# Mutating a minibinder against a YdhG-like protein

The target is a bacterial YdhG-like domain-containing protein.

Target sequence: MDLHERVEDYLAGQPEPKQADLRQIHTHMLEEFPGCRLWFHDGTDESGKVVANPSIGYGVRTIAYANGSSREFYRIGLSANTAGISVYVLGLDDKTFLARTFGPSIGKASVTGYCIKFRRLAIIDVDTLHAAIWHGMSTDQRG

Starting binder sequence: MKKLAKKIKKLLKEIYKEYGIPKDDEPAAQALAKLVKNAGKMDDKTFKKKAKKELKRYRKVMRELFGDETDKYFKKFD

Predicted complex (target, then binder):
Amino acid sequence: MDLHERVEDYLAGQPEPKQADLRQIHTHMLEEFPGCRLWFHDGTDESGKVVANPSIGYGVRTIAYANGSSREFYRIGLSANTAGISVYVLGLDDKTFLARTFGPSIGKASVTGYCIKFRRLAIIDVDTLHAAIWHGMSTDQRG
Amino acid sequence: MKKLAKKIKKLLKEIYKEYGIPKDDEPAAQALAKLVKNAGKMDDKTFKKKAKKELKRYRKVMRELFGDETDKYFKKFD
Repeated sequence: MDLHERVEDYLAGQPEPKQADLRQIHTHMLEEFPGCRLWFHDGTDESGKVVANPSIGYGVRTIAYANGSSREFYRIGLSANTAGISVYVLGLDDKTFLARTFGPSIGKASVTGYCIKFRRLAIIDVDTLHAAIWHGMSTDQRG
Repeated sequence: MKKLAKKIKKLLKEIYKEYGIPKDDEPAAQALAKLVKNAGKMDDKTFKKKAKKELKRYRKVMRELFGDETDKYFKKFD
């Protein structure tokens, strides 16, 4: 199955009005970061058990391990859950940066070290969300 | 309460404090939390077997998100 089809299947399966909010964020990512690597992480392990929420991923960062190996993963994640929408901003060195920088202006969201979580786009400052995303997509901010 | 259950509760608190990922985004963390909640309803051998399996899953999720720096939180289970 094509990656874009997997992403569309995920979005189409979400209830409204959450689906519309998710699509707005997804469209922003494709328009602002054309050519960025797209991911779909279905959240299952090798046995098929769900161990993480499914997520759409954007961009790429390299995670290096102590044994000298490495792997790629996404920089920005978009995930839905029963409580709302989570936007992951990964690879940051400072676990306080996201909340200190974007928390005062983001509106009705929970901002942790690596996650911005909110119920609806309508209750947050979308420009602030976009600024946080831009920060995470920058290669200068990798962790 | 089983000693292993206390270690798992500490793990979940430490991970949340460091990374702040909501539990409702992490089925693996939720599975561990549920297992701890139900620890008194199963024998020690069953609890230990399920806990080892769920810890392995959660450890893998954390490594995928943040790399091997997260291993330090799981060493108390090795």

All structures and effects on binding described here were predicted by computer, and none was measured in a laboratory.

Round 1. The binder received V61I, in helix 3, and the predicted outcome was a decline in binding. Valine had rested against target V51, and isoleucine did the same. The extra carbon found no new partner, but the contacts did not explain why it hurt.

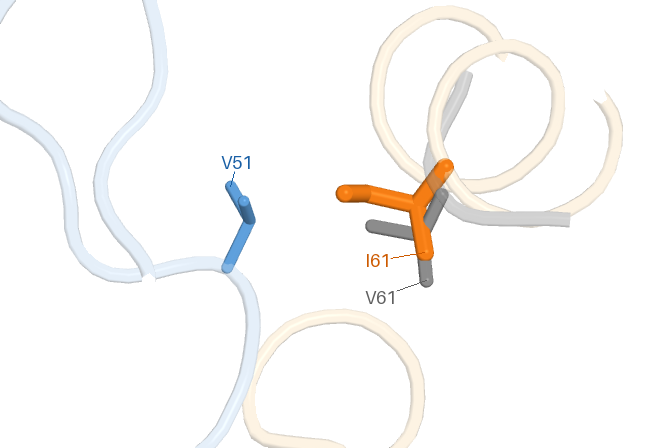
V61I beside target V51, with the old side chain in gray, the new one in orange and the target in blue. In every panel, a dashed line is a polar contact in that particular model; the text counts only contacts that most of the models share.

Round 2. With P27I and A28V, in helix 2, predicted binding weakened sharply. Binder P27 had lain across target V50, V51 and A52, while A28 made a backbone-to-backbone hydrogen bond with target V51. The variant could not be placed reliably on the target. Branched side chains may have spoiled this close fit, though neither mutation could be blamed alone.

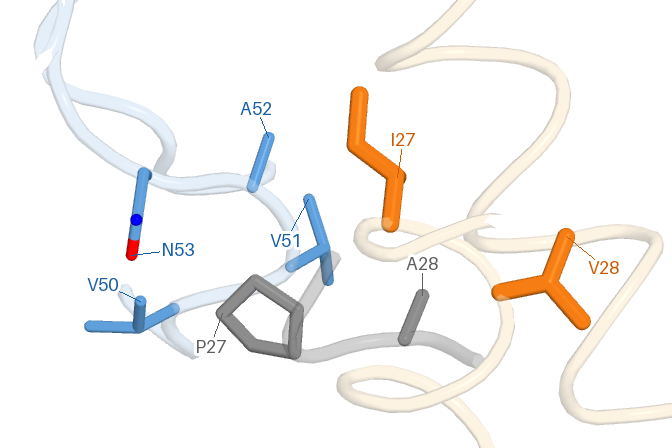
P27I and A28V, laid onto the earlier design's pose, beside target V50, V51, A52 and N53.

Round 3. R63M, in helix 3, had little effect on predicted binding. Methionine still leaned on target Y65, although the backbone hydrogen bond to it was lost, and binder V61 gained contact with target A52. The arginine's charge therefore seemed dispensable.

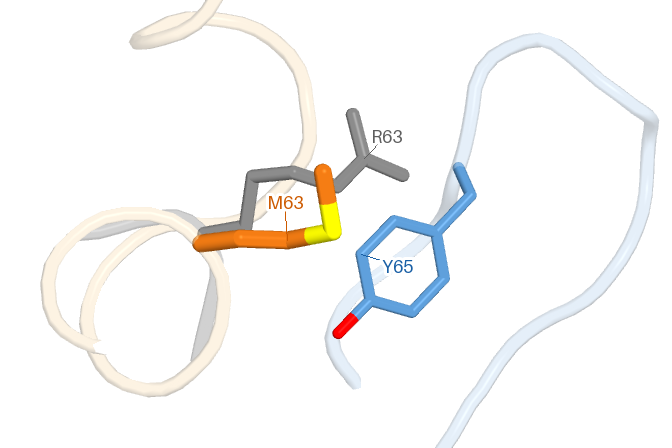
R63M beside target Y65.

Round 4. The predicted affinity of the A28L variant came out about even with the running best. Leucine kept touching target V51, but the backbone pairing with it disappeared, as did the bond from binder D24 to target N53. Added nonpolar surface may have offset those losses.

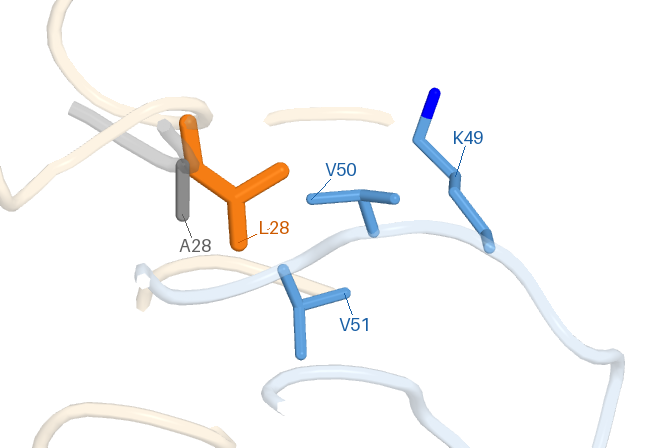
A28L beside target K49, V50 and V51.

Round 5. D25N, in the loop after helix 1, undermined the modelled interaction. Asparagine preserved the aspartate's hydrogen bonds to target N53, N81 and S86, but neither bonded to nor rested against target Y88. Since the side chains are similar in size, the charged carboxylate and its hold on that tyrosine probably mattered.

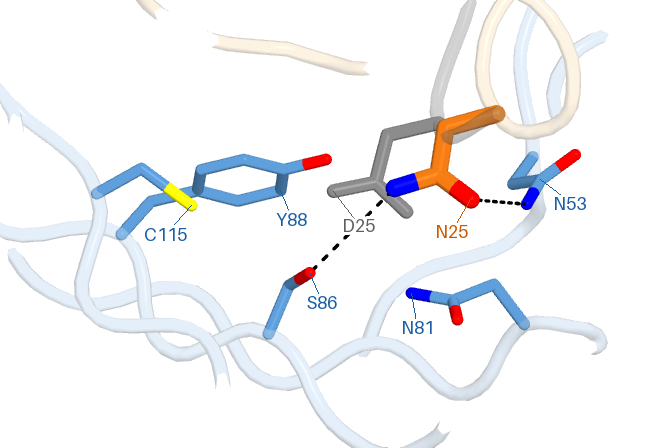
D25N among target N53, N81, S86 and Y88.

Round 6. Against the running best, P22A with K50E was predicted to make a poorer binder. The loop proline had nestled against target C115 and K117, whereas alanine only grazed K117. Nearby bonds shifted, and binder D25 lost target S86. Position 50, in helix 3, had no lasting target contact before or after, so the loop was the likelier, though unproven, cause.

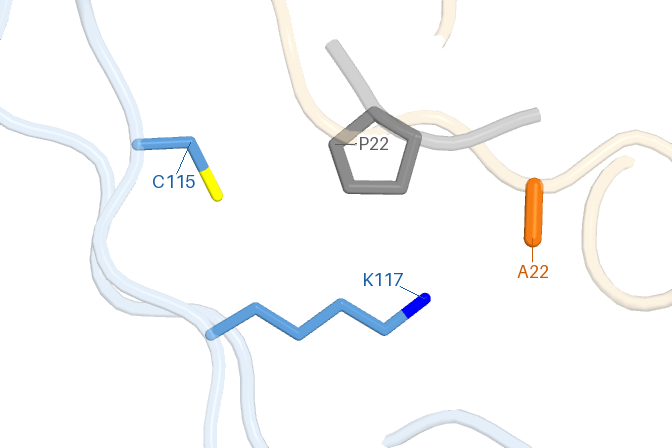
P22A beside target C115 and K117.

Round 7. Helix 3 received V61I and L65M, and the predicted outcome was essentially no change. Methionine kept the leucine's contacts with target R61 and F73 and also reached target L90. Because V61I alone had been harmful, the longer nonpolar side chain at 65 probably compensated.

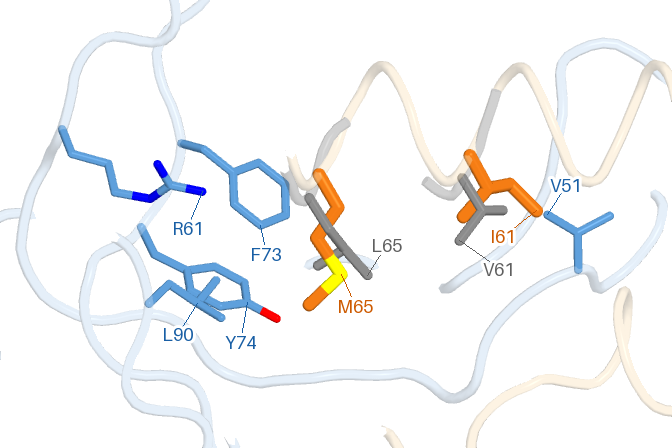
L65M and V61I with target V51, R61, F73 and L90.

Round 8. With D68M, in helix 4, predicted binding weakened. Methionine stayed against target Y65 but could not reproduce the aspartate's hydrogen bond to the backbone of target A66. Binder R63 also lost its hold on Y65, suggesting that the short polar side chain had steadied this edge of the interface.

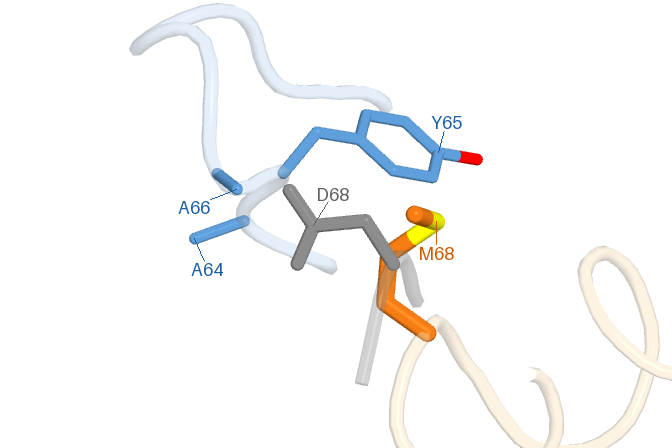
D68M beside target A64, Y65 and A66.

Round 9. Y19L, in helix 1, together with V61I weakened predicted binding. The new side chains kept their respective partners, target Y114 and V51. However, binder P22 slipped off target C115, and binder D25 lost its bond to target S86. With V61I already unfavorable alone, the leucine's share was unclear.

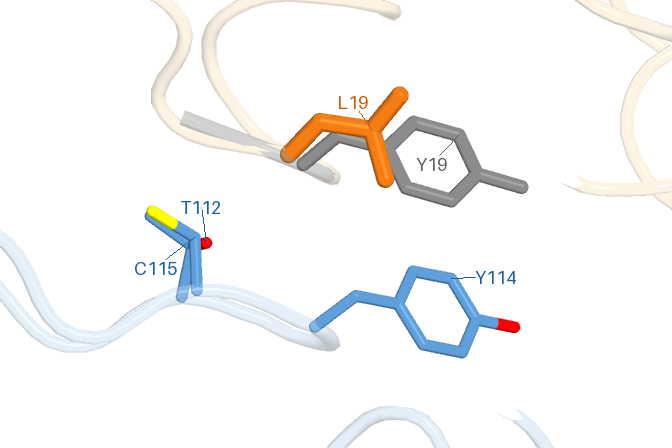
Y19L near target T112, Y114 and C115, with the old binder laid onto the new pose.

Round 10. The predicted affinity of the E64V variant came out behind the running best. In helix 3, valine retained the contacts with target R71 and added F73. The cost may have arisen in the binder's loop, where G20 lost target T112 and P22 lost target C115 and K117, even as D25 picked up target T82.

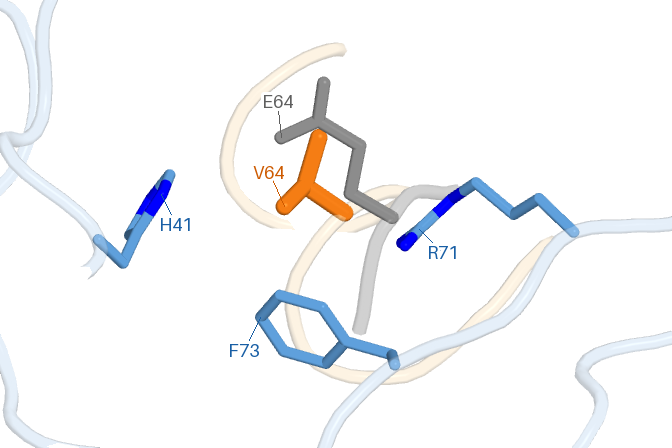
E64V beside target H41, R71 and F73.

Round 11. L65F reinforced the modelled interaction and gave a new running best. Phenylalanine kept the backbone bond to target R61 and the contact with F73, while extending to target H41 and A52. Neighboring binder E64 gained a hydrogen bond to target H41 and a salt bridge with R71. The broad ring apparently filled space that leucine had left open.

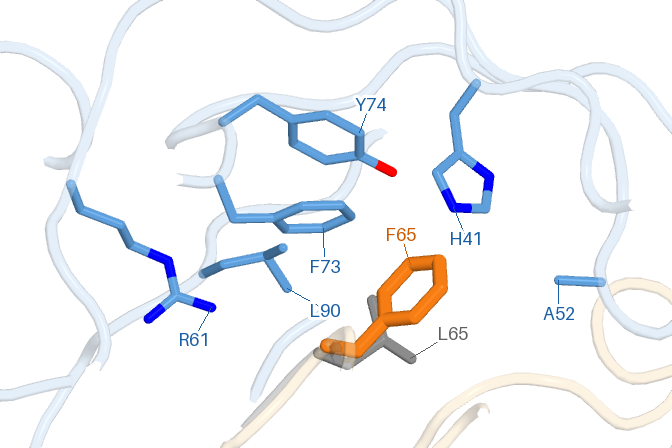
L65F among target H41, A52, R61 and F73.

Round 12. Against the running best, Y16D, in helix 1, was predicted to make a better binder, and it was kept. Tyrosine had only brushed target T112, and aspartate had no consistent partner. Elsewhere, binder D25 gained a salt bridge with target K117 but lost its backbone pairing with target N53. The benefit was presumably indirect, and the contacts left its source unclear.

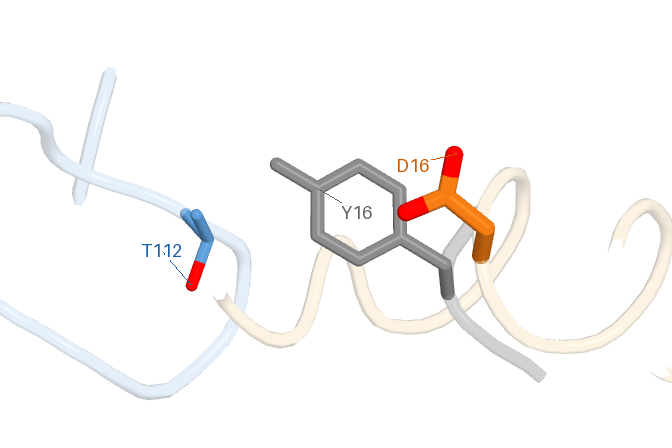
Y16D near target T112.

Round 13. The binder received E54V and D68H, and the predicted outcome was a steep decline. Binder E54, in helix 3, had only skimmed target K49, while D68 had engaged target Y65 and the A66 backbone. No trustworthy placement emerged for the variant. Losing the aspartate was a plausible cause given round 8, but E54V could have contributed.

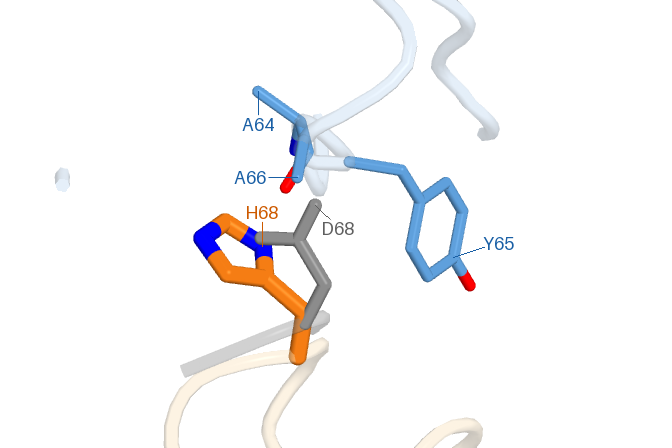
D68H with target A64, Y65 and A66.

Round 14. With D25E and A28I, predicted binding weakened. The longer glutamate bonded to target N81 and S86 but gave up Y88 and the salt bridge with K117. Isoleucine touched target V51 without alanine's backbone pairing. Either loss could have been responsible, and keeping the charge at 25 had not kept its contacts.

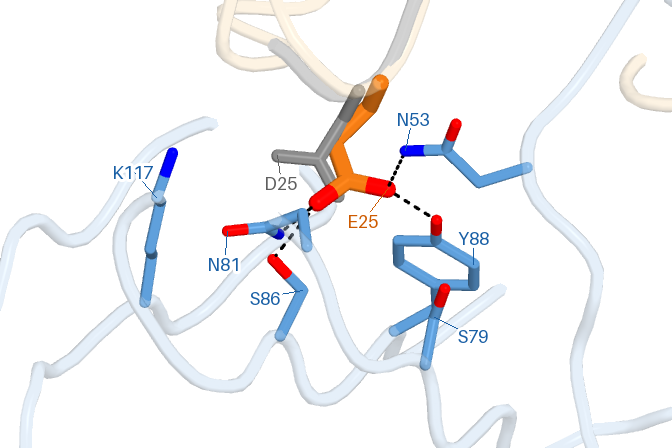
D25E among target N81, S86, Y88 and K117.

Round 15. E26F with E64V improved predicted binding, and both were carried forward. In the loop, phenylalanine settled against target A52, where glutamate had lacked a stable partner. Valine gave up target H41 and the salt bridge with R71 but remained against R71 and F73. Binder I21 and F65 both gained contact with target Y88. Since E64V alone had hurt in round 10, E26F was the likelier source of the gain, although the surrounding binder had changed too.

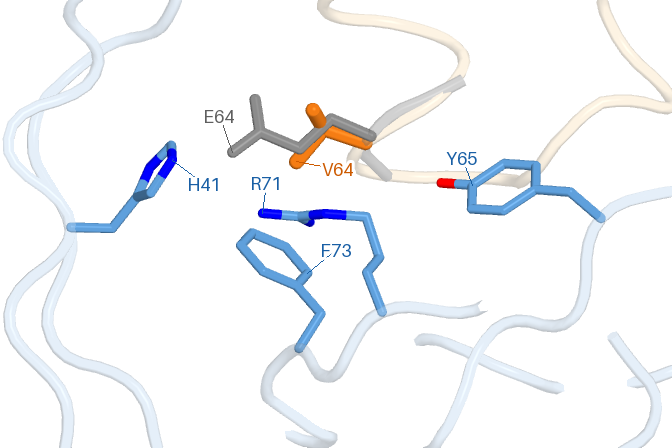
E64V among target H41, Y65, R71 and F73.

Round 16. The predicted affinity of the variant carrying Y19W and V64E came out about even with the running best, so neither was adopted. Tryptophan kept target K95 but lost Y114. The restored glutamate bonded to target H41 again, while binder F65 lost target Y88. The mutations may have been individually neutral or may have cancelled out.

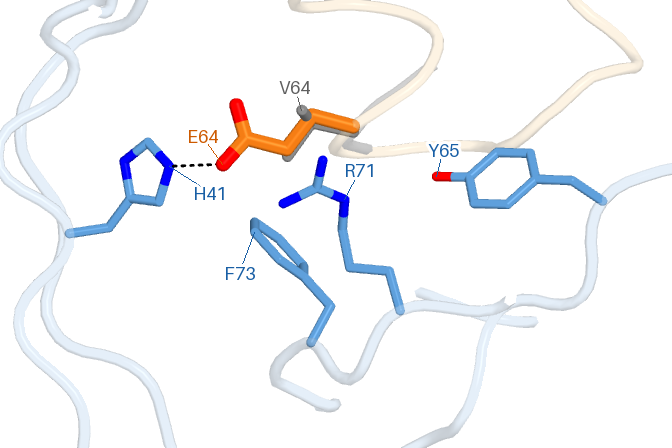
V64E among target H41, Y65, R71 and F73.

Round 17. P22S and V61I together reinforced the modelled interaction, and both were kept. Proline had by now been only loosely touching target C115 and K117, whereas serine hydrogen-bonded to K117. Isoleucine reached target A52 as well as V51, unlike in round 1. Either could have helped, and the isoleucine's value may have depended on the other mutations present.

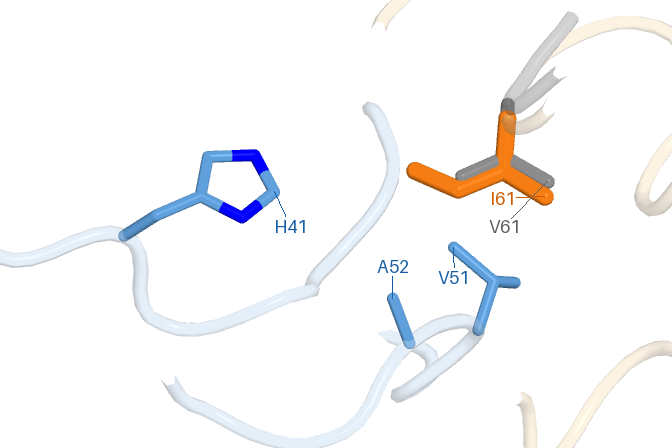
V61I beside target H41, V51 and A52.

Round 18. Against the running best, F65M was predicted to make a poorer binder. Methionine retained target R61, F73 and Y88 and added L90, but lost H41 and A52. Those were the partners gained in round 11, supporting the idea that a flat ring suited this site better than a flexible chain.

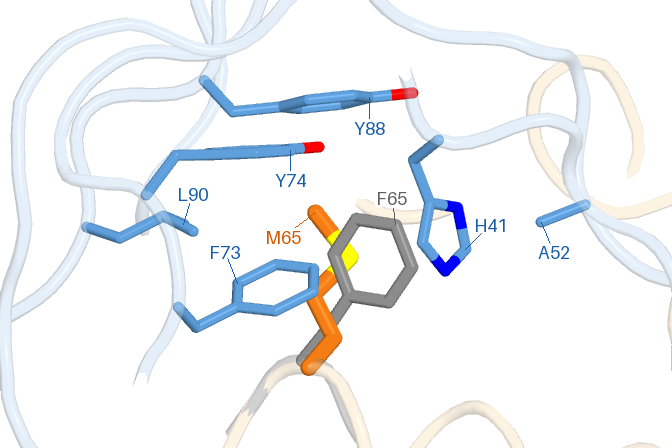
F65M among target H41, A52, F73, Y88 and L90.

The overall best design came from round 17. It carried Y16D, P22S, E26F, V61I, E64V and L65F, and was predicted to bind far better than the starting binder, with a confidently modelled interface.

Final binder sequence: MKKLAKKIKKLLKEIDKEYGISKDDFPAAQALAKLVKNAGKMDDKTFKKKAKKELKRYRKIMRVFFGDETDKYFKKFD

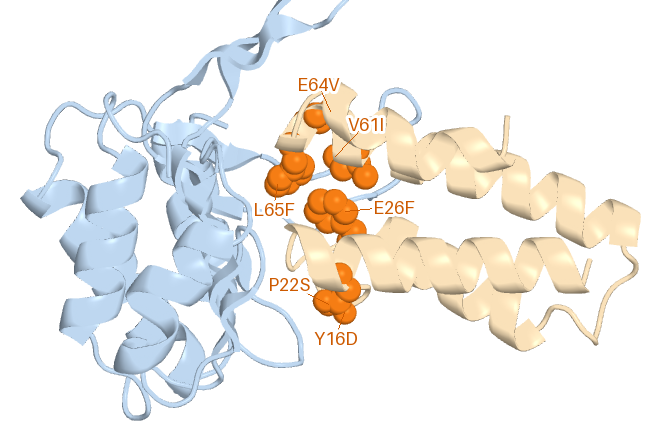
The final complex, with the target in pale blue, the binder in pale orange and the side chains that differ from the start as orange spheres.

For this target, the predictions favored a nonpolar core centered on an aromatic ring at binder position 65. Phenylalanine there spanned target H41, A52, F73 and Y88 and outperformed both leucine and methionine. Beside it, binder F26, P27, A28 and I61 covered the target's stretch from V50 to A52, although F26 and I61 were favored only as parts of paired mutations. Binder I21 lay against target Y88, and binder Y19 and F66 against target Y114.

Around that core, the predictions favored short polar side chains. These were aspartate at binder 25 for target S86, Y88 and K117, aspartate at 68 for the backbone of target A66, and possibly serine at 22 for target K117. Aspartate was also preferred to tyrosine at binder 16, without a direct contact to explain it. Position 63 tolerated methionine, while the choice between valine and glutamate at 64 remained unsettled.

The predictions argued against replacing binder D25 or D68, even with a close relative in the case of D25, and against putting branched side chains at 27 and 28 together. Leucine was tolerated at 28, but only alanine was seen to keep the backbone pairing with target V51. V61I and E64V each lowered predicted binding alone yet belonged to the best design, so a mutation rejected once could be worth retrying in new company.